Mutating an antibody Fv against 5-hydroxyisourate hydrolase

The target is 5-hydroxyisourate hydrolase from Dothideomycetes.

Target sequence: MSTRPFITCHVLDTTTGKPAPNIPVKLRLLSPIPTTTTHWTATTNTDGRVPAWTSSSTGVEINEVVQSIKSQLLLTDEDQMIWSLTFQTETYFGKGKTFWPEVELRFVAKREEEHYHVPLLLGPWSFTTYRGS

Starting Fv, with each chain numbered sequentially: VH: EVQLVQSGAEVKKPGASVKVSCKASGYTLTDHAMHWVRQAPGQGLEWIGYIDLDLDYRTYRRKFQGRVTMTADTSTSTVYMELSSLRSEDTAVYYCARWDLLDDYYVLGYWGQGTLVTVSS VL: DVQVTQSPSSLSASVGDRVTITCRSSQSTEKFPPFITLSWYLHKPGKAPQLLIYEASKRASGVPDRFSGSGSGTDFTLTISSLQPEDFATYYCQQDWFGADTFGQGTKVEIK

Backbone model:
Amino acid sequence: MSTRPFITCHVLDTTTGKPAPNIPVKLRLLSPIPTTTTHWTATTNTDGRVPAWTSSSTGVEINEVVQSIKSQLLLTDEDQMIWSLTFQTETYFGKGKTFWPEVELRFVAKREEEHYHVPLLLGPWSFTTYRGS
Amino acid sequence: EVQLVQSGAEVKKPGASVKVSCKASGYTLTDHAMHWVRQAPGQGLEWIGYIDLDLDYRTYRRKFQGRVTMTADTSTSTVYMELSSLRSEDTAVYYCARWDLLDDYYVLGYWGQGTLVTVSS
Amino acid sequence: DVQVTQSPSSLSASVGDRVTITCRSSQSTEKFPPFITLSWYLHKPGKAPQLLIYEASKRASGVPDRFSGSGSGTDFTLTISSLQPEDFATYYCQQDWFGADTFGQGTKVEIK
Repeated sequence: MSTRPFITCHVLDTTTGKPAPNIPVKLRLLSPIPTTTTHWTATTNTDGRVPAWTSSSTGVEINEVVQSIKSQLLLTDEDQMIWSLTFQTETYFGKGKTFWPEVELRFVAKREEEHYHVPLLLGPWSFTTYRGS
Repeated sequence: EVQLVQSGAEVKKPGASVKVSCKASGYTLTDHAMHWVRQAPGQGLEWIGYIDLDLDYRTYRRKFQGRVTMTADTSTSTVYMELSSLRSEDTAVYYCARWDLLDDYYVLGYWGQGTLVTVSS
Repeated sequence: DVQVTQSPSSLSASVGDRVTITCRSSQSTEKFPPFITLSWYLHKPGKAPQLLIYEASKRASGVPDRFSGSGSGTDFTLTISSLQPEDFATYYCQQDWFGADTFGQGTKVEIK
């Protein structure tokens, strides 16, 4: 059983070259079943990382959801999940001090993969993301 | 007044393909995923799969994988289900059904009238 | 694969009878409420299926009070408190598991 969440992320402030702490982050499953009520939240820590999530629905933990999806025999060889991470970047920079009121990253996760790391290199007027490890 | 109107009955030979259409009205096609369900004579309802146009996502029950393809034409508000390599056991009434959200729970709230597909030698 | 098993496969009843249909799923609904749900559908020959009950116990719009659902986890019940002439049909329970649907084999309710 994995000791880390299926999805992790971190934020680096490109203007300082340092981690960006205290950014609220929301994680949502978009496929195979989109829901507006069940999501996962966290705030980036002093290292700018989200190592764990809080579920909006008691007892609905991300890794157990992922294992349930992975175990579905009805998913195809193209069985993929689509996830969304939303970073509250205006909260970090302050109102009027960034082009980004928020940053939303939609990405594909495959059944055969054990983990996805999603870094955000964040400036007030630009950002870069990629699939980390 | 959501309505799902399906294409007419089809008669096919084994090994052929059939493409059933489901024309949606009363809502924007991309706002709801569309499921397909069939009922063979003397049998219960059997789920085939669904298509979500907003996310460009498709999933099919394993027994149909490789034989079914779901597509859509948003300009005509129509979803299609194509089943290939037909066998006699594919004889059934095929339904489209819209995936609805009621109180944060997903249901098949609206159904087409059904399309009889007969596969015979 | 999720298995959804109904009992009985058929029954004969008279108008006014109380009818009980049971459904058992191999996959529990308790852990993931919005992702794993159980519903009941009514199906008459020549008609499209019709939603009766969702989330195990909630009546869909326009469904008469004589229909009720109960249960949780793996065991569920549909009850018709006083059978009416229009209720002779086949009833299906259905579990949605992250968008994948599984129907029970159906329970045919016939007039005695």

Every structure and binding outcome here comes from computation, not from experiment.

1. The first variant combines heavy Y106->L, light K31->Y and light P34->T. In the starting design, our first incumbent, heavy Y106 rests against target I33 and P34 and hydrogen-bonds to the latter's backbone. Light K31 forms a salt bridge with target E64, and light P34 grazes target I33 and T38. Carrying these mutations, the binder is predicted to attach far less firmly, so the incumbent stays. No reliable pose emerges. Leucine cannot make the tyrosine's side-chain hydrogen bond, and tyrosine lacks the lysine's charge, so either loss could contribute.

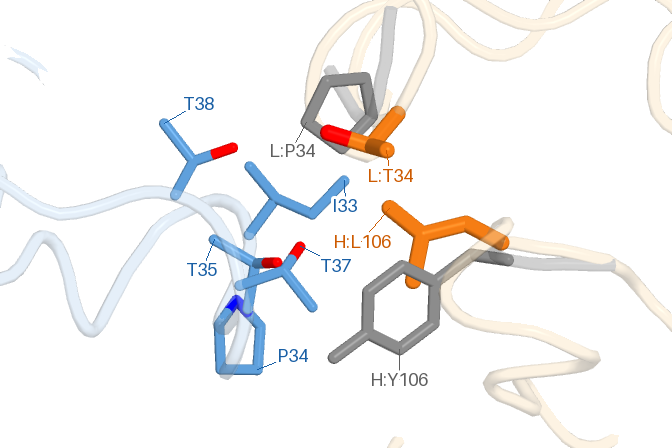
Heavy Y106->L and light P34->T are laid onto the incumbent's pose, with old side chains in gray, new ones in orange and target I33, P34, T35, T37 and T38 in blue. These views use one predicted model apiece and draw its polar contacts as dashes; the text counts only contacts that most of the models share.

2. Light F98->G changes a CDR-L3 residue that nestles among target L29, I33, V65, S68, I69 and Q72. The predicted effect on affinity is strongly detrimental, and the mutation is dropped. The variant cannot be placed with confidence. Glycine has no side chain, so it probably leaves a largely hydrophobic pocket unfilled and may loosen the loop too.

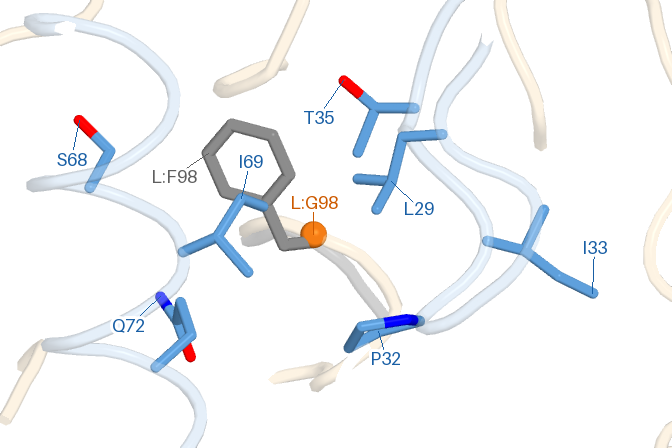
Light F98->G is shown with target L29, I33, S68, I69 and Q72.

3. Next come heavy D56->N, light K31->E and light F32->L. Heavy D56 has no consistent target contact, light K31 pairs with target E64, and light F32 lies against target V60, E64, V65 and S68. Versus the incumbent, this variant is computed to bind far worse and is set aside. Its pose is uncertain. Repulsion between the new glutamate and target E64 is a plausible cause, though the charge reversal is not tested alone.

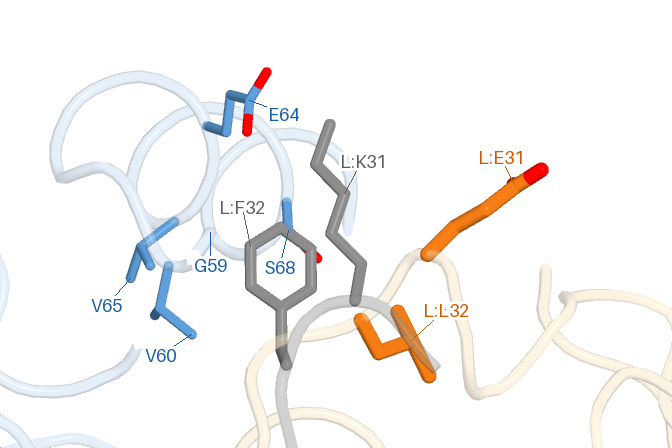
Light F32->L and K31->E are overlaid on the incumbent's pose beside target V60, E64, V65 and S68.

4. Heavy Y50->F is joined by light K31->L and P34->N. Heavy Y50, in CDR-H2, hydrogen-bonds to the backbone of target P32. Light K31 has its salt bridge to target E64, and light P34 brushes target I33 and T38. With these changes, the binder is expected to hold much less firmly, and the incumbent remains. There is no dependable structure to inspect, but removing both the hydroxyl and the positive charge may cost useful polar contacts.

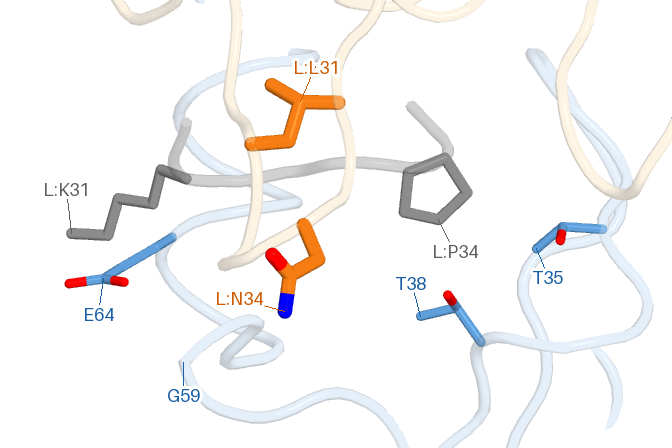
Light P34->N and K31->L are laid onto the incumbent's pose near target T35, T38, G59 and E64.

5. Heavy Y57->W alters a CDR-H2 residue that contacts target S31 and P32 and hydrogen-bonds to the backbone of target Q80. Essentially no effect on affinity is expected, so tyrosine stays. The tryptophan lies against target S31, Q80 and I82 without that bond. Elsewhere, heavy T59 meets target T76 and heavy R62 forms a salt bridge with target D77. The gains may roughly offset the losses.

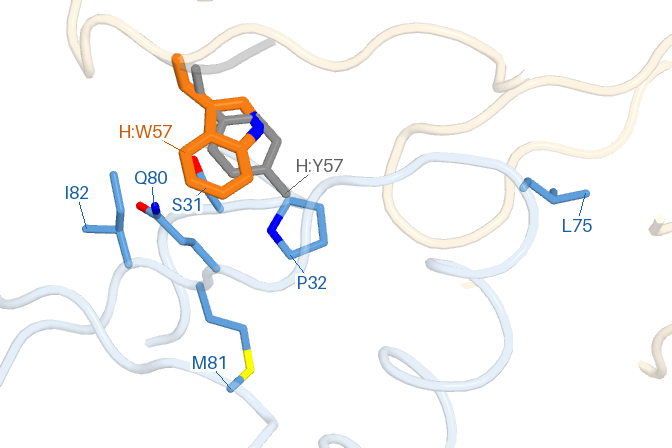
Heavy Y57->W is shown with target S31, P32, Q80 and I82.

6. This variant has heavy D104->N, light W97->L and light F98->I. Heavy D104 touches target T37. Light W97 hydrogen-bonds to target S68, leans on target S71 and Q72, and bonds to that glutamine through its own backbone. Light F98 fills the neighboring pocket. Against the incumbent, the variant is predicted to bind worse and is not kept. Its contacts cannot be assigned reliably, but smaller aliphatic side chains may cover the target helix less well than the aromatic pair.

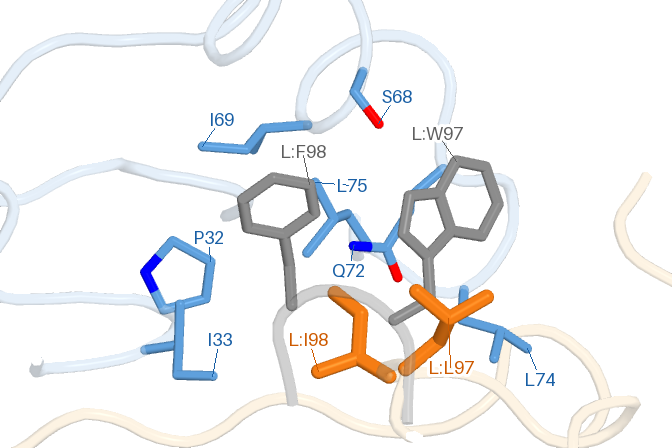
Light F98->I and W97->L are overlaid on the incumbent's pose with target P32, I33, S68, I69 and Q72.

7. Heavy W99->F changes a CDR-H3 ring that sits against target I33. Carrying it, the binder is predicted to attach more firmly, and this variant becomes the incumbent. Phenylalanine keeps the contact with target I33, while heavy L101 reaches target T36 and light F98 loses its contact with target S68. The smaller ring may preserve the hydrophobic fit while giving the loop room to settle.

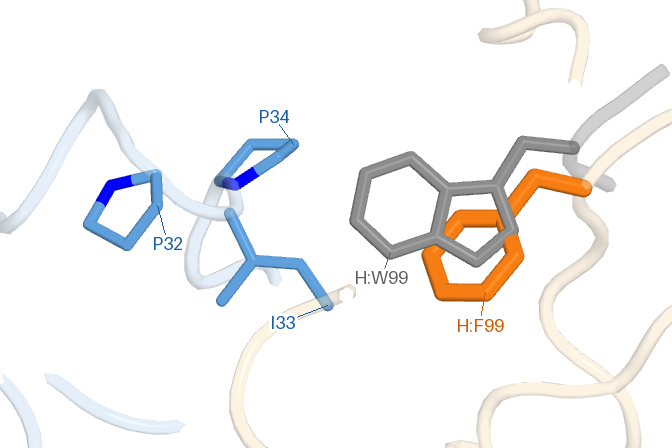
Heavy W99->F is shown with target P32, I33 and P34.

8. Light P34->G replaces a CDR-L1 proline that only skims target T37 and T38. The computed effect on affinity is detrimental, so the incumbent is unchanged. Glycine makes no lasting contact. Heavy Y50 moves its hydrogen bond from the backbone of target P32 to that of I33, and heavy D54 gains a salt bridge with target R106. Heavy L101 leaves target T36, and light F35 leaves target I33. These mixed shifts do not clearly explain the result.

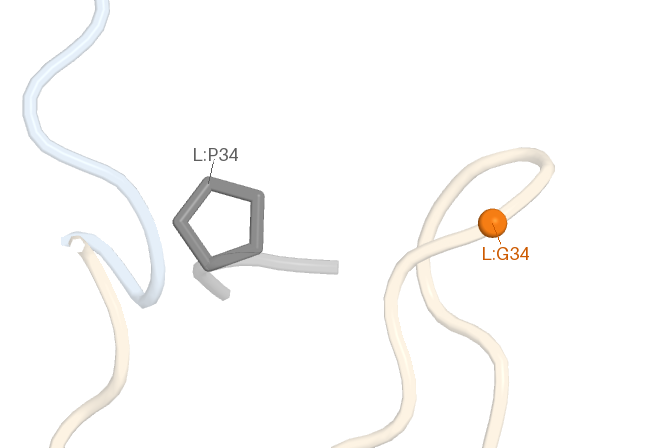
Light P34->G is shown with the incumbent laid onto the new pose and no target residue near enough to draw.

9. Light K31->H, P34->Q and G99->W arrive together. Light K31 pairs with target E64, light P34 grazes target T37 and T38, and light G99 just reaches target I33. Versus the incumbent, the variant is modelled as binding far worse and is discarded. No trustworthy pose is found. Tryptophan may be too bulky for the glycine's place in CDR-L3, and a mostly neutral histidine would be a poor salt-bridge partner.

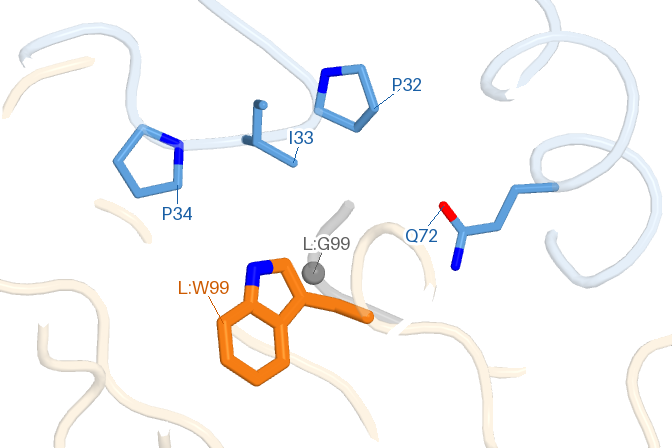
Light G99->W is shown with target P32, I33, P34 and Q72.

10. Heavy D100->E accompanies light F35->L and W97->F. Heavy D100 has no regular target partner, light F35 contacts target I33, T35 and T38, and light W97 engages target S68, S71, Q72 and L75. With this set, the binder is expected to attach far less firmly, and none of it is carried forward. The binding geometry is unresolved. Phenylalanine lacks tryptophan's ring NH, so losing the hydrogen bond to target S68 is one possible cause.

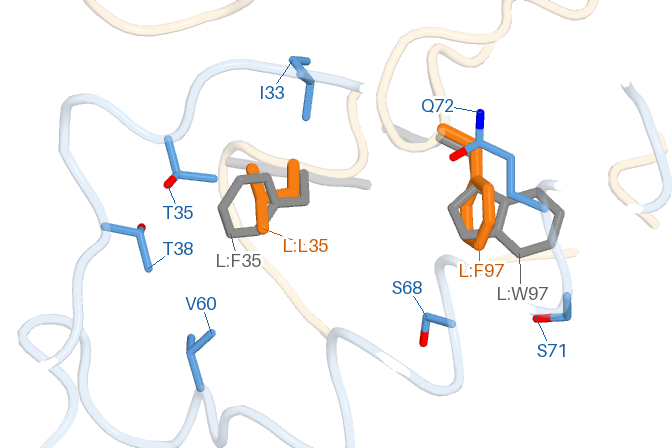
Light F35->L and W97->F are shown with target I33, T35, T38, S68, S71 and Q72.

11. The heavy chain takes L55->I, D104->Y and Y106->M. Heavy L55 lies on target L30 and S31, and heavy D104 on target T37. Heavy Y106 contacts target I33 and hydrogen-bonds to the backbone of target P34. The predicted effect on affinity is severely detrimental, and the incumbent stands. Without a reliable pose the cause stays open, although this variant, like the first, gives up the ring and hydroxyl of heavy Y106.

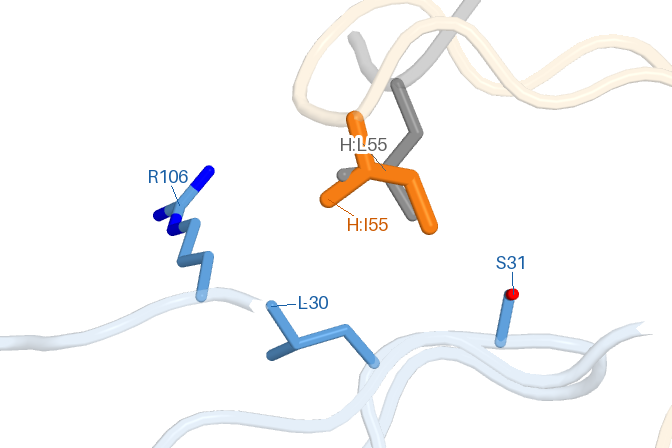
Heavy L55->I is shown with target L30, S31 and R106.

12. Heavy Y50->L is combined with light F98->M and G99->S. Heavy Y50 bonds to the backbone of target P32. Light F98 sits among target L29, I33, V65 and I69, with a backbone hydrogen bond to target Q72, and light G99 brushes target I33. Compared with the incumbent, this variant is predicted to bind far worse and is dropped. Its placement is unclear. Leucine offers no hydroxyl, and flexible methionine may fill the pocket less well than a rigid ring.

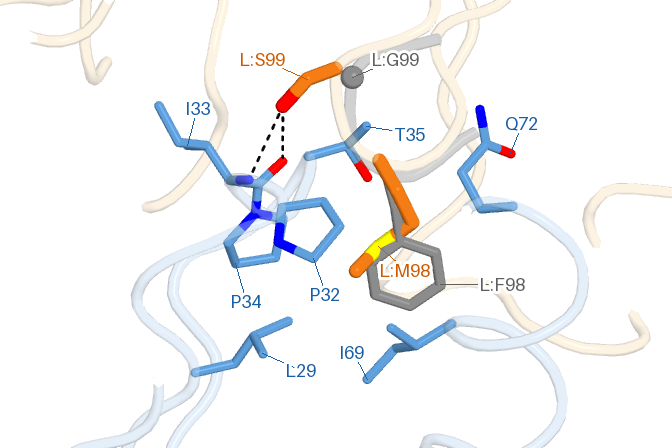
Light F98->M and G99->S are shown with target L29, P32, I33, I69 and Q72.

13. This variant carries heavy A33->P, heavy L55->Q and light D96->N. Heavy A33, in CDR-H1, has no stable target contact, heavy L55 rests on target L30 and S31, and light D96 grazes target I33. So mutated, the binder is predicted to attach more firmly, and it becomes the incumbent. Heavy P33 now meets target P34, and heavy Q55 stays on target L30 while hydrogen-bonding to target R106. Light N96 remains marginal, and heavy Y57 adds target I82. The extra packing and the polar bond may both help, but no mutation can be credited individually.

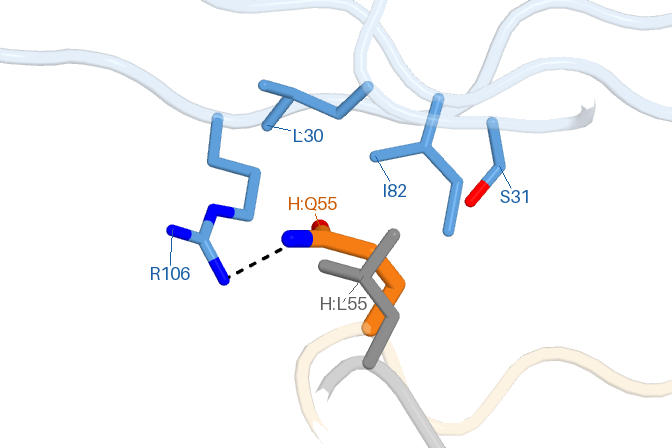
Heavy L55->Q is shown with target L30, S31, I82 and R106.

14. Heavy D52->N comes with light P34->G and F35->L. Heavy D52 skims target L30 and S31, light P34 skims target T38, and light F35 spans target I33, T35, T38 and V60. The expected effect on affinity is detrimental, and the incumbent is retained. Heavy N52 and light L35 make only glancing contacts, and light G34 makes no steady one. Hydrogen bonds from heavy T59 and Y60 to target T76 and D77 disappear, although heavy R62 gains one to the backbone of target L73. The losses may outweigh the gains.

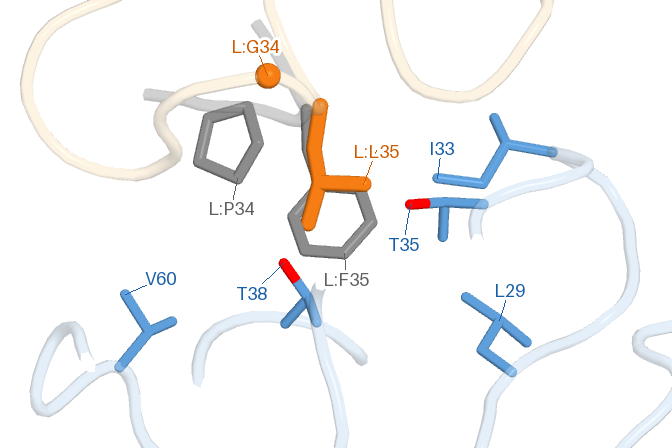
Light F35->L and P34->G are shown with target I33, T35, T38 and V60.

15. Heavy D52->N and light F35->L are now tried with light F32->L. The first two positions start from the same contacts as before, and light F32 lies along target E64, V65 and S68. Versus the incumbent, the variant is computed to bind far worse and is set aside. Heavy N52 bonds to the backbone of target P34, light L32 contacts target V60 and V65, and light L35 shifts to target V65. Heavy Y50 and Y57 lose their bonds to the target backbone, suggesting that the Fv has slipped into a less favorable position.

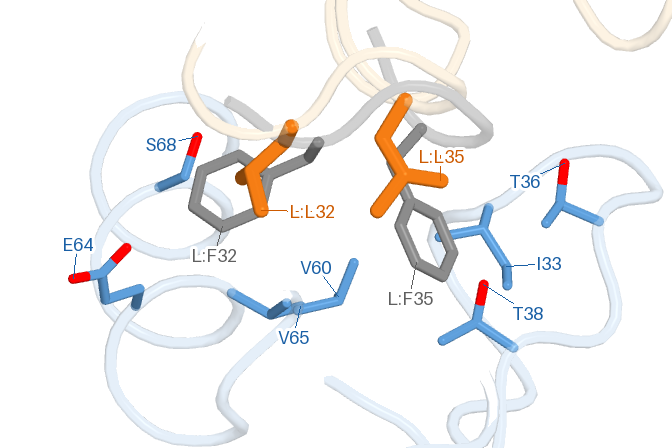
Light F35->L and F32->L are shown with target I33, T38, V60, E64, V65 and S68.

16. Light P34->G is tested alone on the present incumbent, where the proline just brushes target T38. Carrying it, the binder is predicted to attach with about equal firmness, so the incumbent stays. The glycine backbone hydrogen-bonds to target T35. Heavy R61 gains contact with target L75 as light W97 loses it, and other contacts are also exchanged. The contrast with variant 8 suggests that this mutation's cost depends on the surrounding sequence.

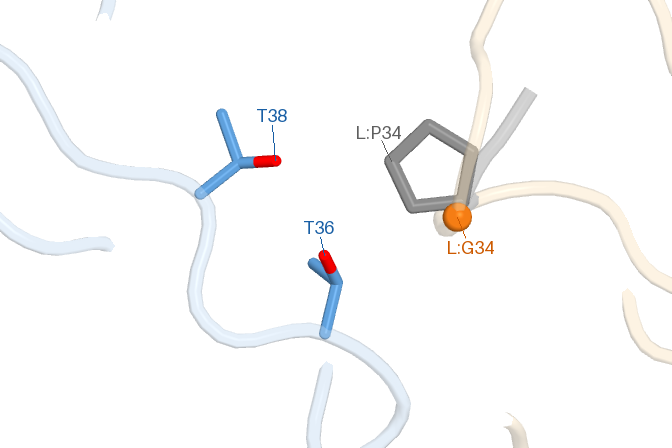
Light P34->G is shown with target T36 and T38.

17. Light F32->L, P34->G and F35->L are combined in CDR-L1. Light F32 contacts target E64, V65 and S68, light P34 grazes target T38, and light F35 covers target I33, T35, T38 and V60. The predicted effect on affinity is beneficial, and the variant becomes the incumbent. Light L32 keeps target E64 and V65, light G34 skims target T35, and light L35 keeps target T38. Heavy P33 and Y50 settle against target I33, whose backbone takes over the Y50 hydrogen bond from target P32, while heavy T59 and R62 lose bonds to target T76 and L74. A slimmer, more flexible loop may let the heavy chain fit more closely. Since glycine alone changes little and the leucine pair fares badly alongside heavy D52->N, the benefit appears to depend on the combination.

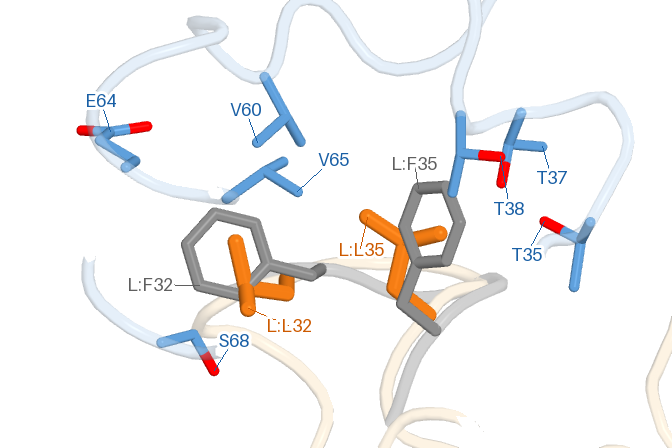
Light F35->L and F32->L are shown with target T35, T38, V60, E64, V65 and S68.

Variant 17 is the best design overall and is predicted to bind far better than the start. It carries heavy A33->P, L55->Q and W99->F, with light F32->L, P34->G, F35->L and D96->N.

Final sequence: VH: EVQLVQSGAEVKKPGASVKVSCKASGYTLTDHPMHWVRQAPGQGLEWIGYIDLDQDYRTYRRKFQGRVTMTADTSTSTVYMELSSLRSEDTAVYYCARFDLLDDYYVLGYWGQGTLVTVSS VL: DVQVTQSPSSLSASVGDRVTITCRSSQSTEKLPGLITLSWYLHKPGKAPQLLIYEASKRASGVPDRFSGSGSGTDFTLTISSLQPEDFATYYCQQNWFGADTFGQGTKVEIK

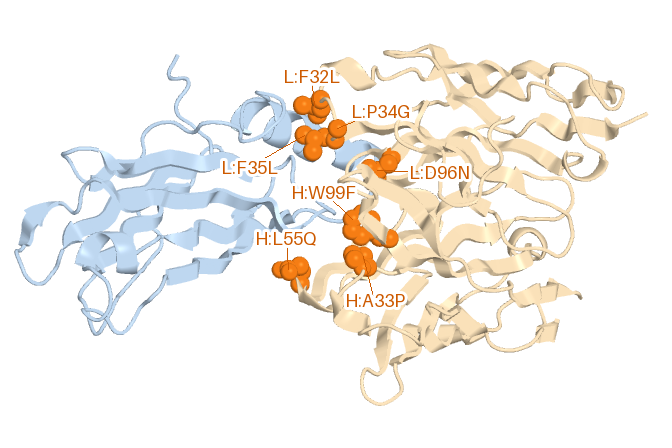
The whole final complex shows the target in pale blue and the binder in pale orange, with side chains that differ from the start as orange spheres.

The predictions favor a binder that surrounds target I33 with rings, here heavy P33, Y50, F99 and Y106. At heavy 99, phenylalanine is preferred to tryptophan, the only improvement traced to a single mutation. They also favor an aromatic pair in CDR-L3, with light F98 in the pocket lined by target L29, P32, V65 and I69, and light W97 along the helix at target S68, S71 and Q72.

Around this core, the models favor polar groups with partners. The tyrosines at heavy 50 and 57 bond to the target backbone, though tryptophan is tolerated at 57. The framework contributes too, with heavy Y60, R61 and R62 holding the target stretch from L73 to D77. Glutamine at heavy 55 fits beside target L30, and leucines at light 32 and 35 are favored in company with glycine at light 34.

The predictions argue most directly against removing the light F98 side chain. They also disfavor variants that replace heavy Y50, D52, D104 or Y106, or light K31, W97 or G99, although those positions change only alongside others and their individual importance remains uncertain.